# Editing a minibinder against a CBS domain-containing protein

The target is a CBS domain-containing protein.

Target sequence: MTKAADIMHPGAQWVPENETVLRAAQLMRELGVGALPVSDANERLCGIVTDRDIVVGCIAESADPSGTPVGALTKGTPRWIPADADVRDVLREMEEHKIRRLPVIDQNKRLVGMISEADLAHHLSDDLLGEFLEKVYAQ

Starting binder: STRETLIGAAEFLLIILKERPKKIKKFVRITMRVAEQYKNSVKGKSKKDEENVADFQKVLSKLEKSDDKEEIKKLLEEFVKKMRSQ

Predicted starting complex, target first:
Amino acid sequence: MTKAADIMHPGAQWVPENETVLRAAQLMRELGVGALPVSDANERLCGIVTDRDIVVGCIAESADPSGTPVGALTKGTPRWIPADADVRDVLREMEEHKIRRLPVIDQNKRLVGMISEADLAHHLSDDLLGEFLEKVYAQ
Amino acid sequence: STRETLIGAAEFLLIILKERPKKIKKFVRITMRVAEQYKNSVKGKSKKDEENVADFQKVLSKLEKSDDKEEIKKLLEEFVKKMRSQ
């Protein structure tokens, strides 16, 4: 069976939780992405920060982006999938939680990749992609 | 937000156009159904959101009738740009 690791884009870029919001925004611009995984001191996934989090949680609060750590903007347990998960579990997770990018972690909770809509489009059948479009975008 | 949802759907179609261009019409038709469902969820809540959904539906209709992949790409990119400029 196809696994999460078989479809993911490996070696995803992340930011440490103590990195500044300013640097995270610069990295988002450099990479052309709207979200970055956030790691703790042990290189384990501890959150996701989005460009909307930066706008709402830092700029709108009149906080200084050069003095605000990205870890302060993340909250809750991030959604993720094990590298050995079956692709149908990946799809179910993304559909149920309306996730467009899903971090992939190993047994030590270290980030090993990301699954994006492009990765789905490259690997999945037309029928499964149609289901994804309907479930994620119709609300 | 409505703008973010519409941008996401348009960007998904751009991904489909890149990854499986021969299937673009199938996914445009699916997206037309999605847009109709979404229209009902925003009805009566915001005039601007209703206008944006209507604009997306007009774009989707043009995509469904087009056999020119460069035209399809341009229409989707123009729509995304329009939504982001609001």

All structures and outcomes described here come from computation, and none from experiment.

## Round 1: A9I, R20L, F27L, I30M

In the starting binder, Ala9 in helix 1 rests on target Tyr137. Loop residue Arg20 hydrogen-bonds to the target backbone at Ala121 and Leu124, forms a salt bridge with Asp126 and touches Leu129. In helix 2, Phe27 covers target Asp126 and Leu129, while Ile30 meets Leu133 and Glu134.

Replacing all four is predicted to be severely damaging, and no reliable complex emerges. Leucine cannot reproduce the arginine's polar bonds, which is one plausible cause.

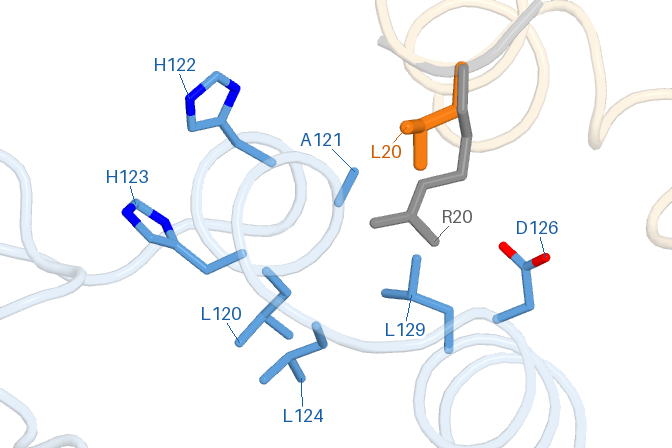
R20L, overlaid on the earlier pose near target Ala121, Leu124 and Asp126, with the old side chain gray, the new one orange and the target blue. Dashes in these pictures mark polar contacts in a single prediction; the description keeps to bonds found in a majority of the models.

## Round 2: F12I, F27L

Phe12, in binder helix 1, lies against target Glu117, Phe132, Leu133 and Tyr137, and Phe27 against Asp126 and Leu129. The pair of edits is predicted to be highly damaging, leaving the binder's placement uncertain. Both new residues are hydrophobic, so the loss probably reflects the size or flat shape of one or both rings.

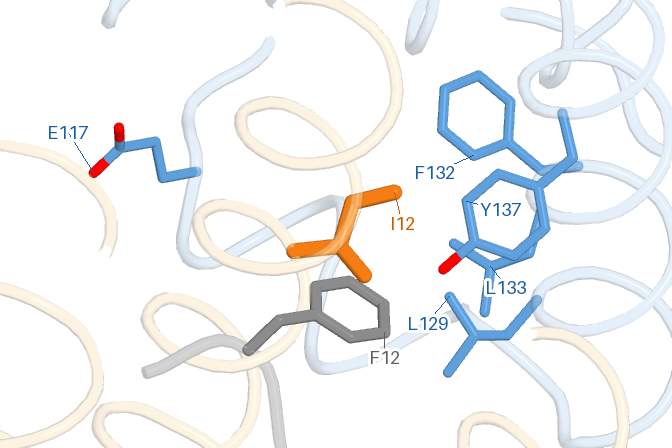
F12I beside target Glu117, Phe132, Leu133 and Tyr137.

## Round 3: E4Y, F27K

Glu4, early in binder helix 1, has no stable partner, whereas Phe27 sits on target Asp126 and Leu129. Severe damage is predicted, with no dependable docking. Although lysine could pair with Asp126, it would probably cover Leu129 poorly.

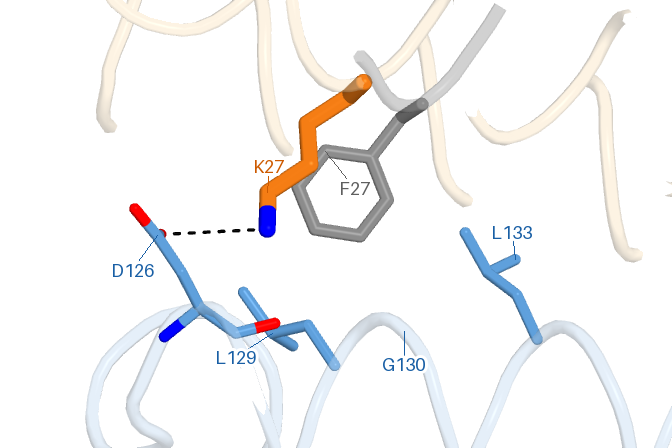
F27K near target Asp126, Leu129 and Leu133.

## Round 4: A9M, T31A

Binder Ala9 contacts target Tyr137, and Thr31 in helix 2 only grazes Leu133. These edits are predicted to be advantageous, and the variant replaces the start as the running best.

Both positions keep their partners, while binder Glu19 gains packing on target His122 and Phe27 on Gly130. Methionine may cover the tyrosine more fully, or alanine may favor the helix; the two effects are not separated.

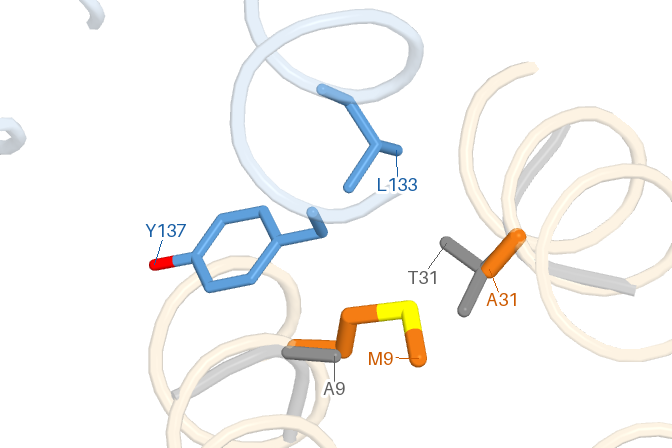
A9M and T31A with target Leu133 and Tyr137.

## Round 5: E4K, E19Q, V34Y, Q37E

Binder Glu4 now brushes target Arg100, and Glu19 in helix 1 touches Ala121 and hydrogen-bonds to His122. In helix 2, Val34 nestles against target Glu134, Tyr137 and Ala138, and Gln37 skims Ala138.

The combination is predicted to be very damaging and yields no trustworthy pose. Tyrosine may be too bulky for the valine's site, though any of the four edits could contribute.

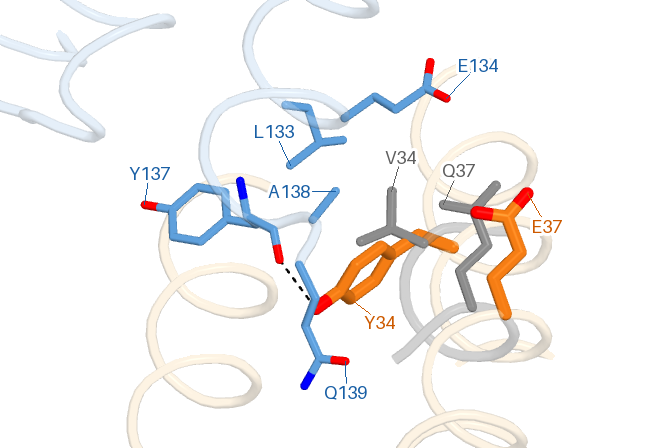
V34Y and Q37E near target Glu134, Tyr137 and Ala138.

## Round 6: E4D, R20L

Binder Glu4 is marginal to target Arg100, while Arg20 bonds to Ala121, Leu124 and Asp126. The prediction is severely damaging, without a well-defined complex. Because E4D is a conservative edit at the periphery, losing the arginine's bonds is the likelier cause.

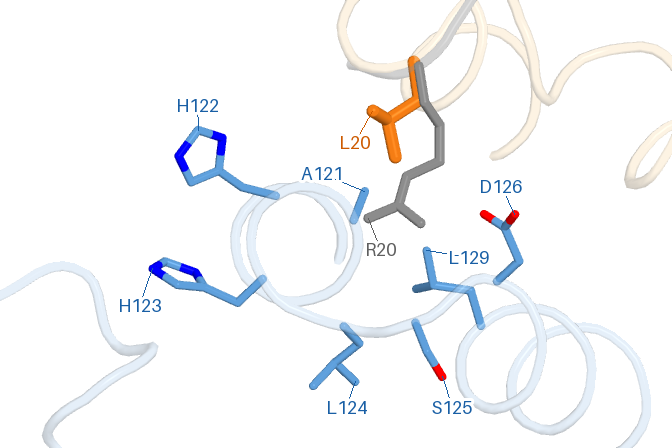
R20L, superimposed on the earlier pose, with target Ala121, Leu124, Asp126 and Leu129.

## Round 7: M9L, E19V

Binder Met9 lies on target Tyr137, and Glu19 contacts Ala121 and His122, hydrogen-bonding to the latter. Predicted to be advantageous, this pair is carried into the running best.

Leu9 reaches target Leu133 as well as Tyr137, and Val19 keeps both neighbors without the hydrogen bond. Binder Phe12 and Ile16 gain contact with target Leu129, and Tyr38 bonds to the Tyr137 backbone. Broader nonpolar packing apparently outweighs the lost bond.

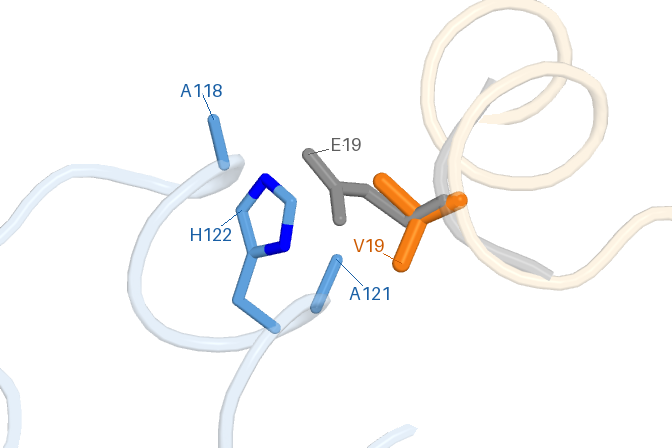
E19V beside target Ala118, Ala121 and His122.

## Round 8: Y38W, S41A

In binder helix 2, Tyr38 hydrogen-bonds to the backbone of target Tyr137 and rests on Ala138 and Gln139, while Ser41 touches Gln139. The edits are predicted to be tolerated, with no clear gain, and are not kept. The contacts persist, probably because the tryptophan NH can donate a hydrogen bond as the tyrosine hydroxyl does.

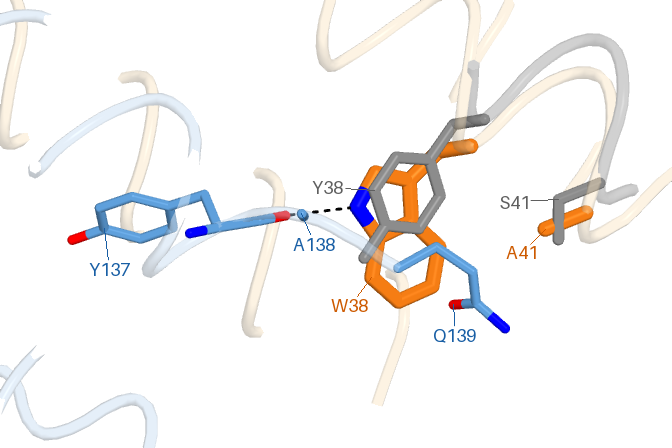
Y38W and S41A with target Tyr137, Ala138 and Gln139.

## Round 9: L9I, F27R

Binder Leu9 spans target Leu133 and Tyr137, and Phe27 covers Asp126, Leu129 and Gly130. Heavy damage is predicted, and the binder finds no convincing position. Arginine brings charge to a partly nonpolar patch, and isoleucine branches closer to the backbone than leucine; either could disturb the fit.

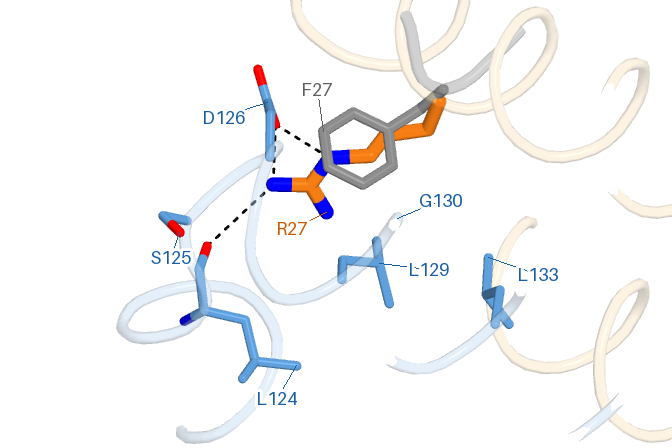
F27R near target Asp126, Leu129 and Gly130.

## Round 10: E4D, L9V, F27S, R33H

Binder Glu4 grazes target Arg52 and Arg100, Leu9 and Phe27 sit as in the previous round, and Arg33 in helix 2 forms a salt bridge with target Glu134. This set is predicted to be severely damaging, with no reliable binding mode. Shrinking two hydrophobic side chains while probably breaking a salt bridge may remove too much interface.

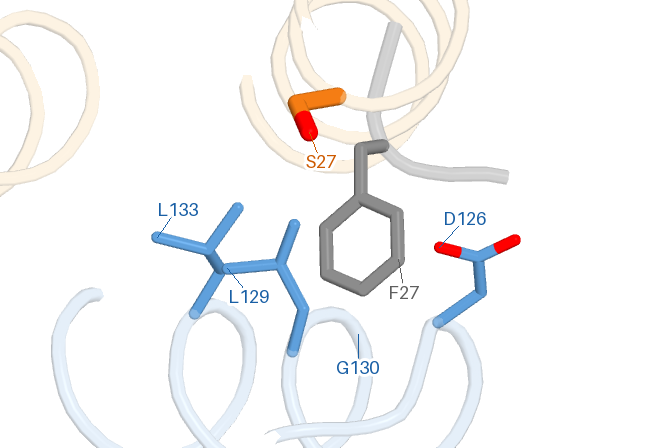
F27S with target Asp126, Leu129, Gly130 and Leu133.

## Round 11: E4A, L9M, K26Y, Y38W

Binder Glu4 lightly touches target Arg52 and Arg100, and Leu9 meets Leu133 and Tyr137. Lys26 in helix 2 lies on target Asp126 and forms a salt bridge with Asp127, while Tyr38 engages Tyr137 through Gln139. The four edits are predicted to be advantageous, and all enter the running best.

Ala4 has no stable contact, Met9 retains only target Tyr137, and Tyr26 keeps Asp126 but gives up the salt bridge. Trp38 preserves its predecessor's contacts, and Phe12 regains target Tyr137. Extra aromatic surface may help, but the contacts do not clearly explain the gain.

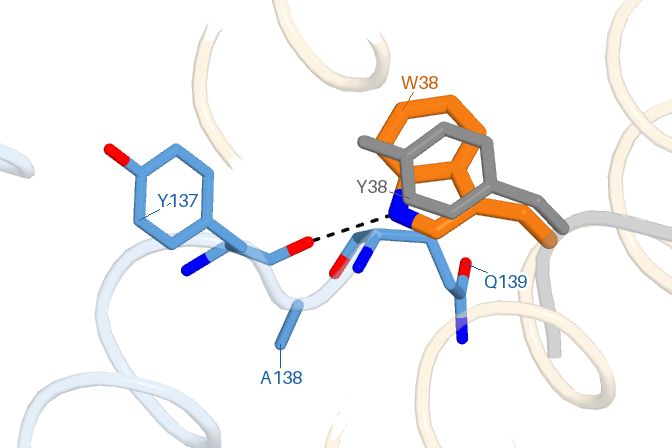
Y38W beside target Tyr137, Ala138 and Gln139.

## Round 12: F12W, Y26H

Binder Phe12 sits among target Glu117, Leu129, Phe132, Leu133 and Tyr137, and Tyr26 leans on Asp126. These aromatic swaps are predicted to be highly damaging.

Trp12 trades target Phe132 for Leu120, and His26 hardly reaches Asp126. Binder Gly8 loses its backbone hydrogen bond to target Tyr137, and Ile30 loses Leu133 and Glu134. The larger ring may wedge the surfaces apart.

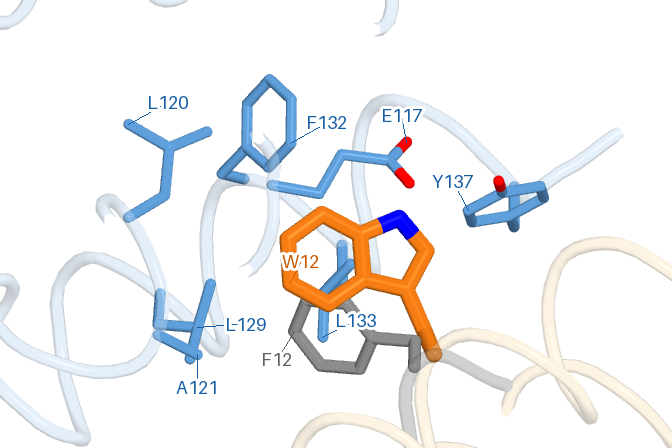
F12W among target Glu117, Leu120, Leu129, Phe132, Leu133 and Tyr137.

## Round 13: G8F, Y26A, F27V, A31L

Gly8 in binder helix 1 makes a backbone hydrogen bond to target Tyr137. Tyr26 touches target Asp126, Phe27 spans Asp126, Leu129, Gly130 and Leu133, and Ala31 skims Leu133. The outcome is predicted to be severely damaging, and the docking is unresolved. The edits remove two contacting rings and add bulk at two small positions, so gaps and crowding are both plausible.

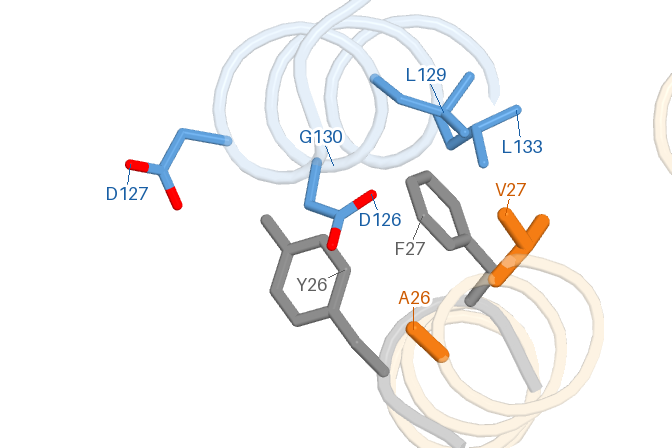
F27V and Y26A near target Asp126, Asp127 and Leu129.

## Round 14: F27Y, I30K

Binder Phe27 covers the target from Asp126 to Leu133, and Ile30 contacts Gly130, Leu133 and Glu134. Both edits together are predicted to be tolerated, leaving the running best unchanged.

Tyr27 adds a hydrogen bond to target Asp126, and Lys30 a salt bridge with Glu134. Both lose target Leu133, and binder Ile16 loses Leu129. The polar gains seem to offset the lost packing.

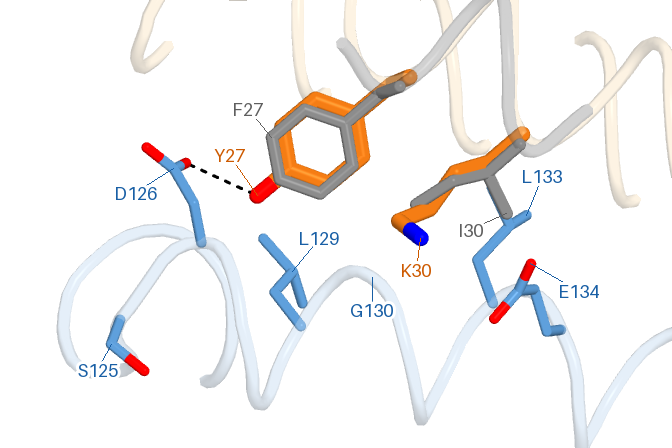
F27Y and I30K with target Asp126, Leu133 and Glu134.

## Round 15: A4W, F27H

Binder Ala4 has no lasting target contact, and Phe27 occupies its patch between target Asp126 and Leu133. The pair is predicted to be tolerated, without advantage, and is set aside.

Trp4 reaches target Arg100, while His27 hydrogen-bonds to Asp126 and keeps Leu129. Binder Phe12 loses target Tyr137, Ile16 loses Leu129, and Lys23 loses its salt bridge with Asp126. A flat ring may be what keeps position 27 workable.

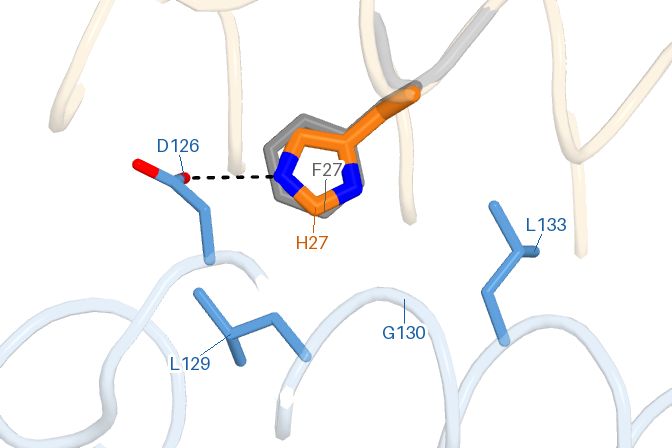
F27H beside target Asp126 and Leu129.

## Round 16: V19A, R20M, F27Y, I30L

Binder Val19 rests on target Ala121 and His122, and Arg20 bonds to Ala121, Leu124 and Asp126. Phe27 and Ile30 share target Gly130 and Leu133. Severe damage is predicted, and no credible complex forms. Tyr27 appears in a tolerated variant, whereas methionine, like leucine, lacks the arginine's bonding groups, making R20M the leading suspect.

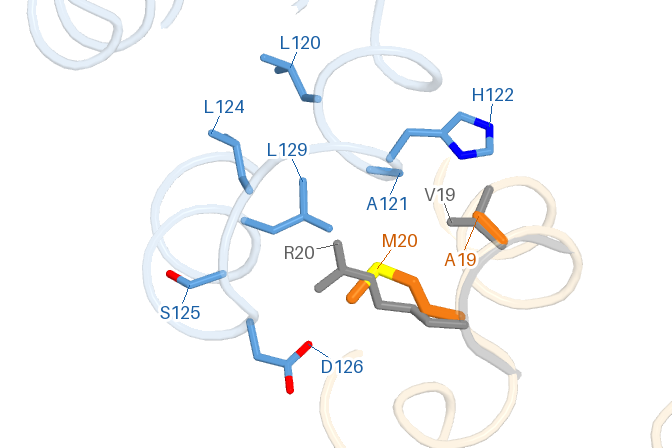
R20M and V19A, placed on the earlier pose, near target Ala121, His122, Leu124 and Asp126.

## Round 17: F27R, Q37G

Binder Phe27 contacts target Asp126, Leu129, Gly130 and Leu133, while Gln37 brushes Ala138 and Gln139. This variant is predicted to be very damaging.

Arg27 forms a salt bridge and a hydrogen bond with target Asp126, the latter to its backbone. However, it leaves Leu129, as do binder Phe12 and Ile16, and Tyr26 loses target Asp126. The new bonds probably cannot repay uncovering the leucine, and glycine may also weaken helix 2.

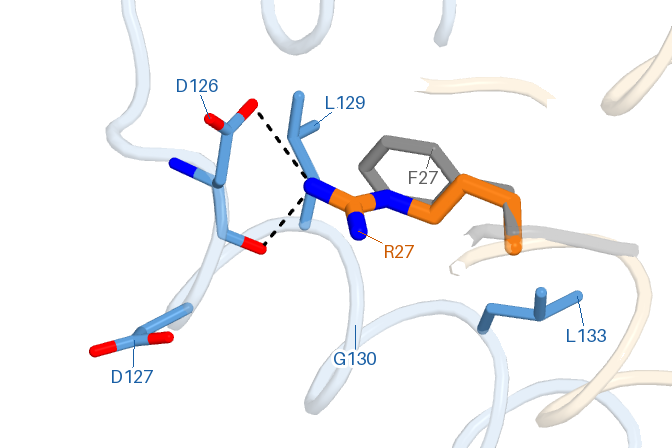
F27R with target Asp126, Leu129, Gly130 and Leu133.

## Round 18: G8I, V19G

Binder Gly8 hydrogen-bonds through its backbone to target Tyr137, and Val19 covers Ala121 and His122. The two edits are predicted to be strongly damaging.

Ile8 touches target Tyr137 but loses the bond, and Gly19 makes no stable contact. Binder Ile15 loses target Glu117, and Trp38 shifts from Ala138 toward Tyr137. Bulk at position 8 may prevent close approach, while glycine at 19 removes packing.

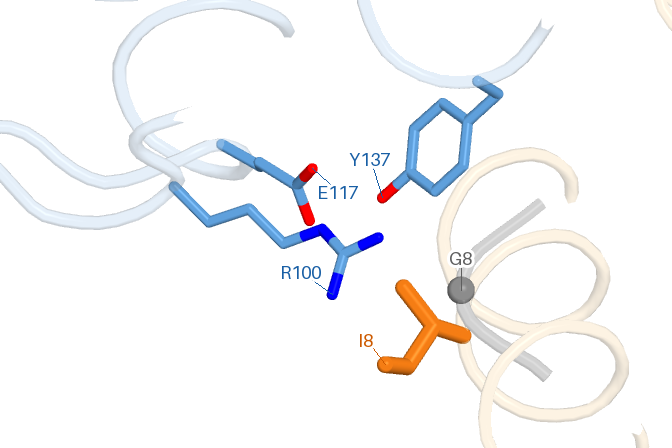
G8I near target Arg100, Glu117 and Tyr137.

## Round 19: A4M, M9L, I30V, W38I

Binder Ala4 is free of stable contacts, Met9 lies on target Tyr137, and Ile30 meets Gly130, Leu133 and Glu134. Trp38 bonds to the target Tyr137 backbone and covers Ala138 and Gln139. The set is predicted to be damaging, though less so than the previous one, and is dropped.

Met4 grazes target Arg100, Leu9 adds Leu133, and Val30 keeps the same partners. Ile38 only skims target Tyr137, binder Gly8 and Phe12 lose their interactions with that residue, and Ile16 loses Leu129. The missing ring and hydrogen-bond donor at position 38 are the likeliest cause.

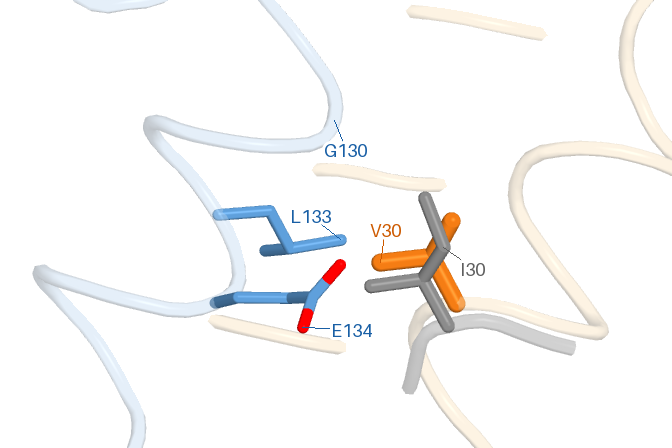
I30V beside target Gly130, Leu133 and Glu134.

## The resulting design

The overall best comes from round 11 and differs from the start by E4A, A9M, E19V, K26Y, T31A and Y38W. It is predicted to be far better than the start, with a confidently modelled interface.

Final binder: STRATLIGMAEFLLIILKVRPKKIKYFVRIAMRVAEQWKNSVKGKSKKDEENVADFQKVLSKLEKSDDKEEIKKLLEEFVKKMRSQ

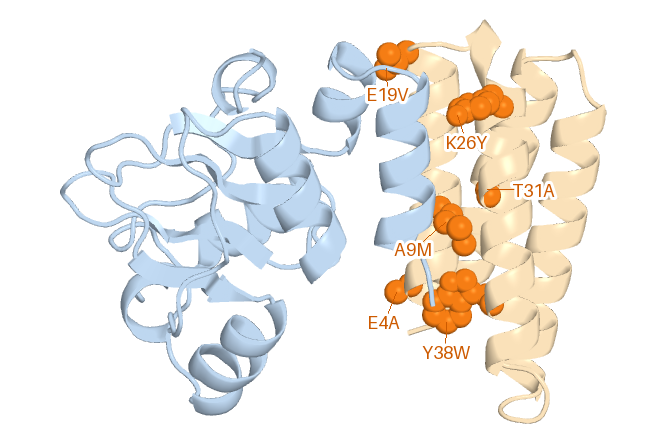
The final complex, with the target pale blue, the binder pale orange and side chains that differ from the start as orange spheres.

## What the target wants from a binder

The predictions favor hydrophobic coverage of target Leu129, Phe132, Leu133 and Tyr137, bordered by polar bonds. Because edits always come in groups, preferences at single positions are inferences.

At the center, the favored binder has phenylalanine at 12 and an aromatic ring at 27, where tyrosine and histidine appear in tolerated variants. Ile16 and Ile30 extend this packing, although lysine at 30 can trade some of it for a salt bridge. Around target Tyr137, the predictions favor glycine at 8, methionine or leucine at 9, valine at 34, and tyrosine or tryptophan at 38.

On the border, binder Arg20 bonds to the target backbone and Asp126, Lys23 also pairs with Asp126, and Arg33 pairs with Glu134. Valine at 19 suits target Ala121 and His122, whereas the hydrogen bond from binder Glu19 and the salt bridge from Lys26 appear dispensable.

The predictions argue against replacing binder Arg20 with a nonpolar residue, resizing Phe12, removing the ring at 27 or 38, and adding bulk at 8.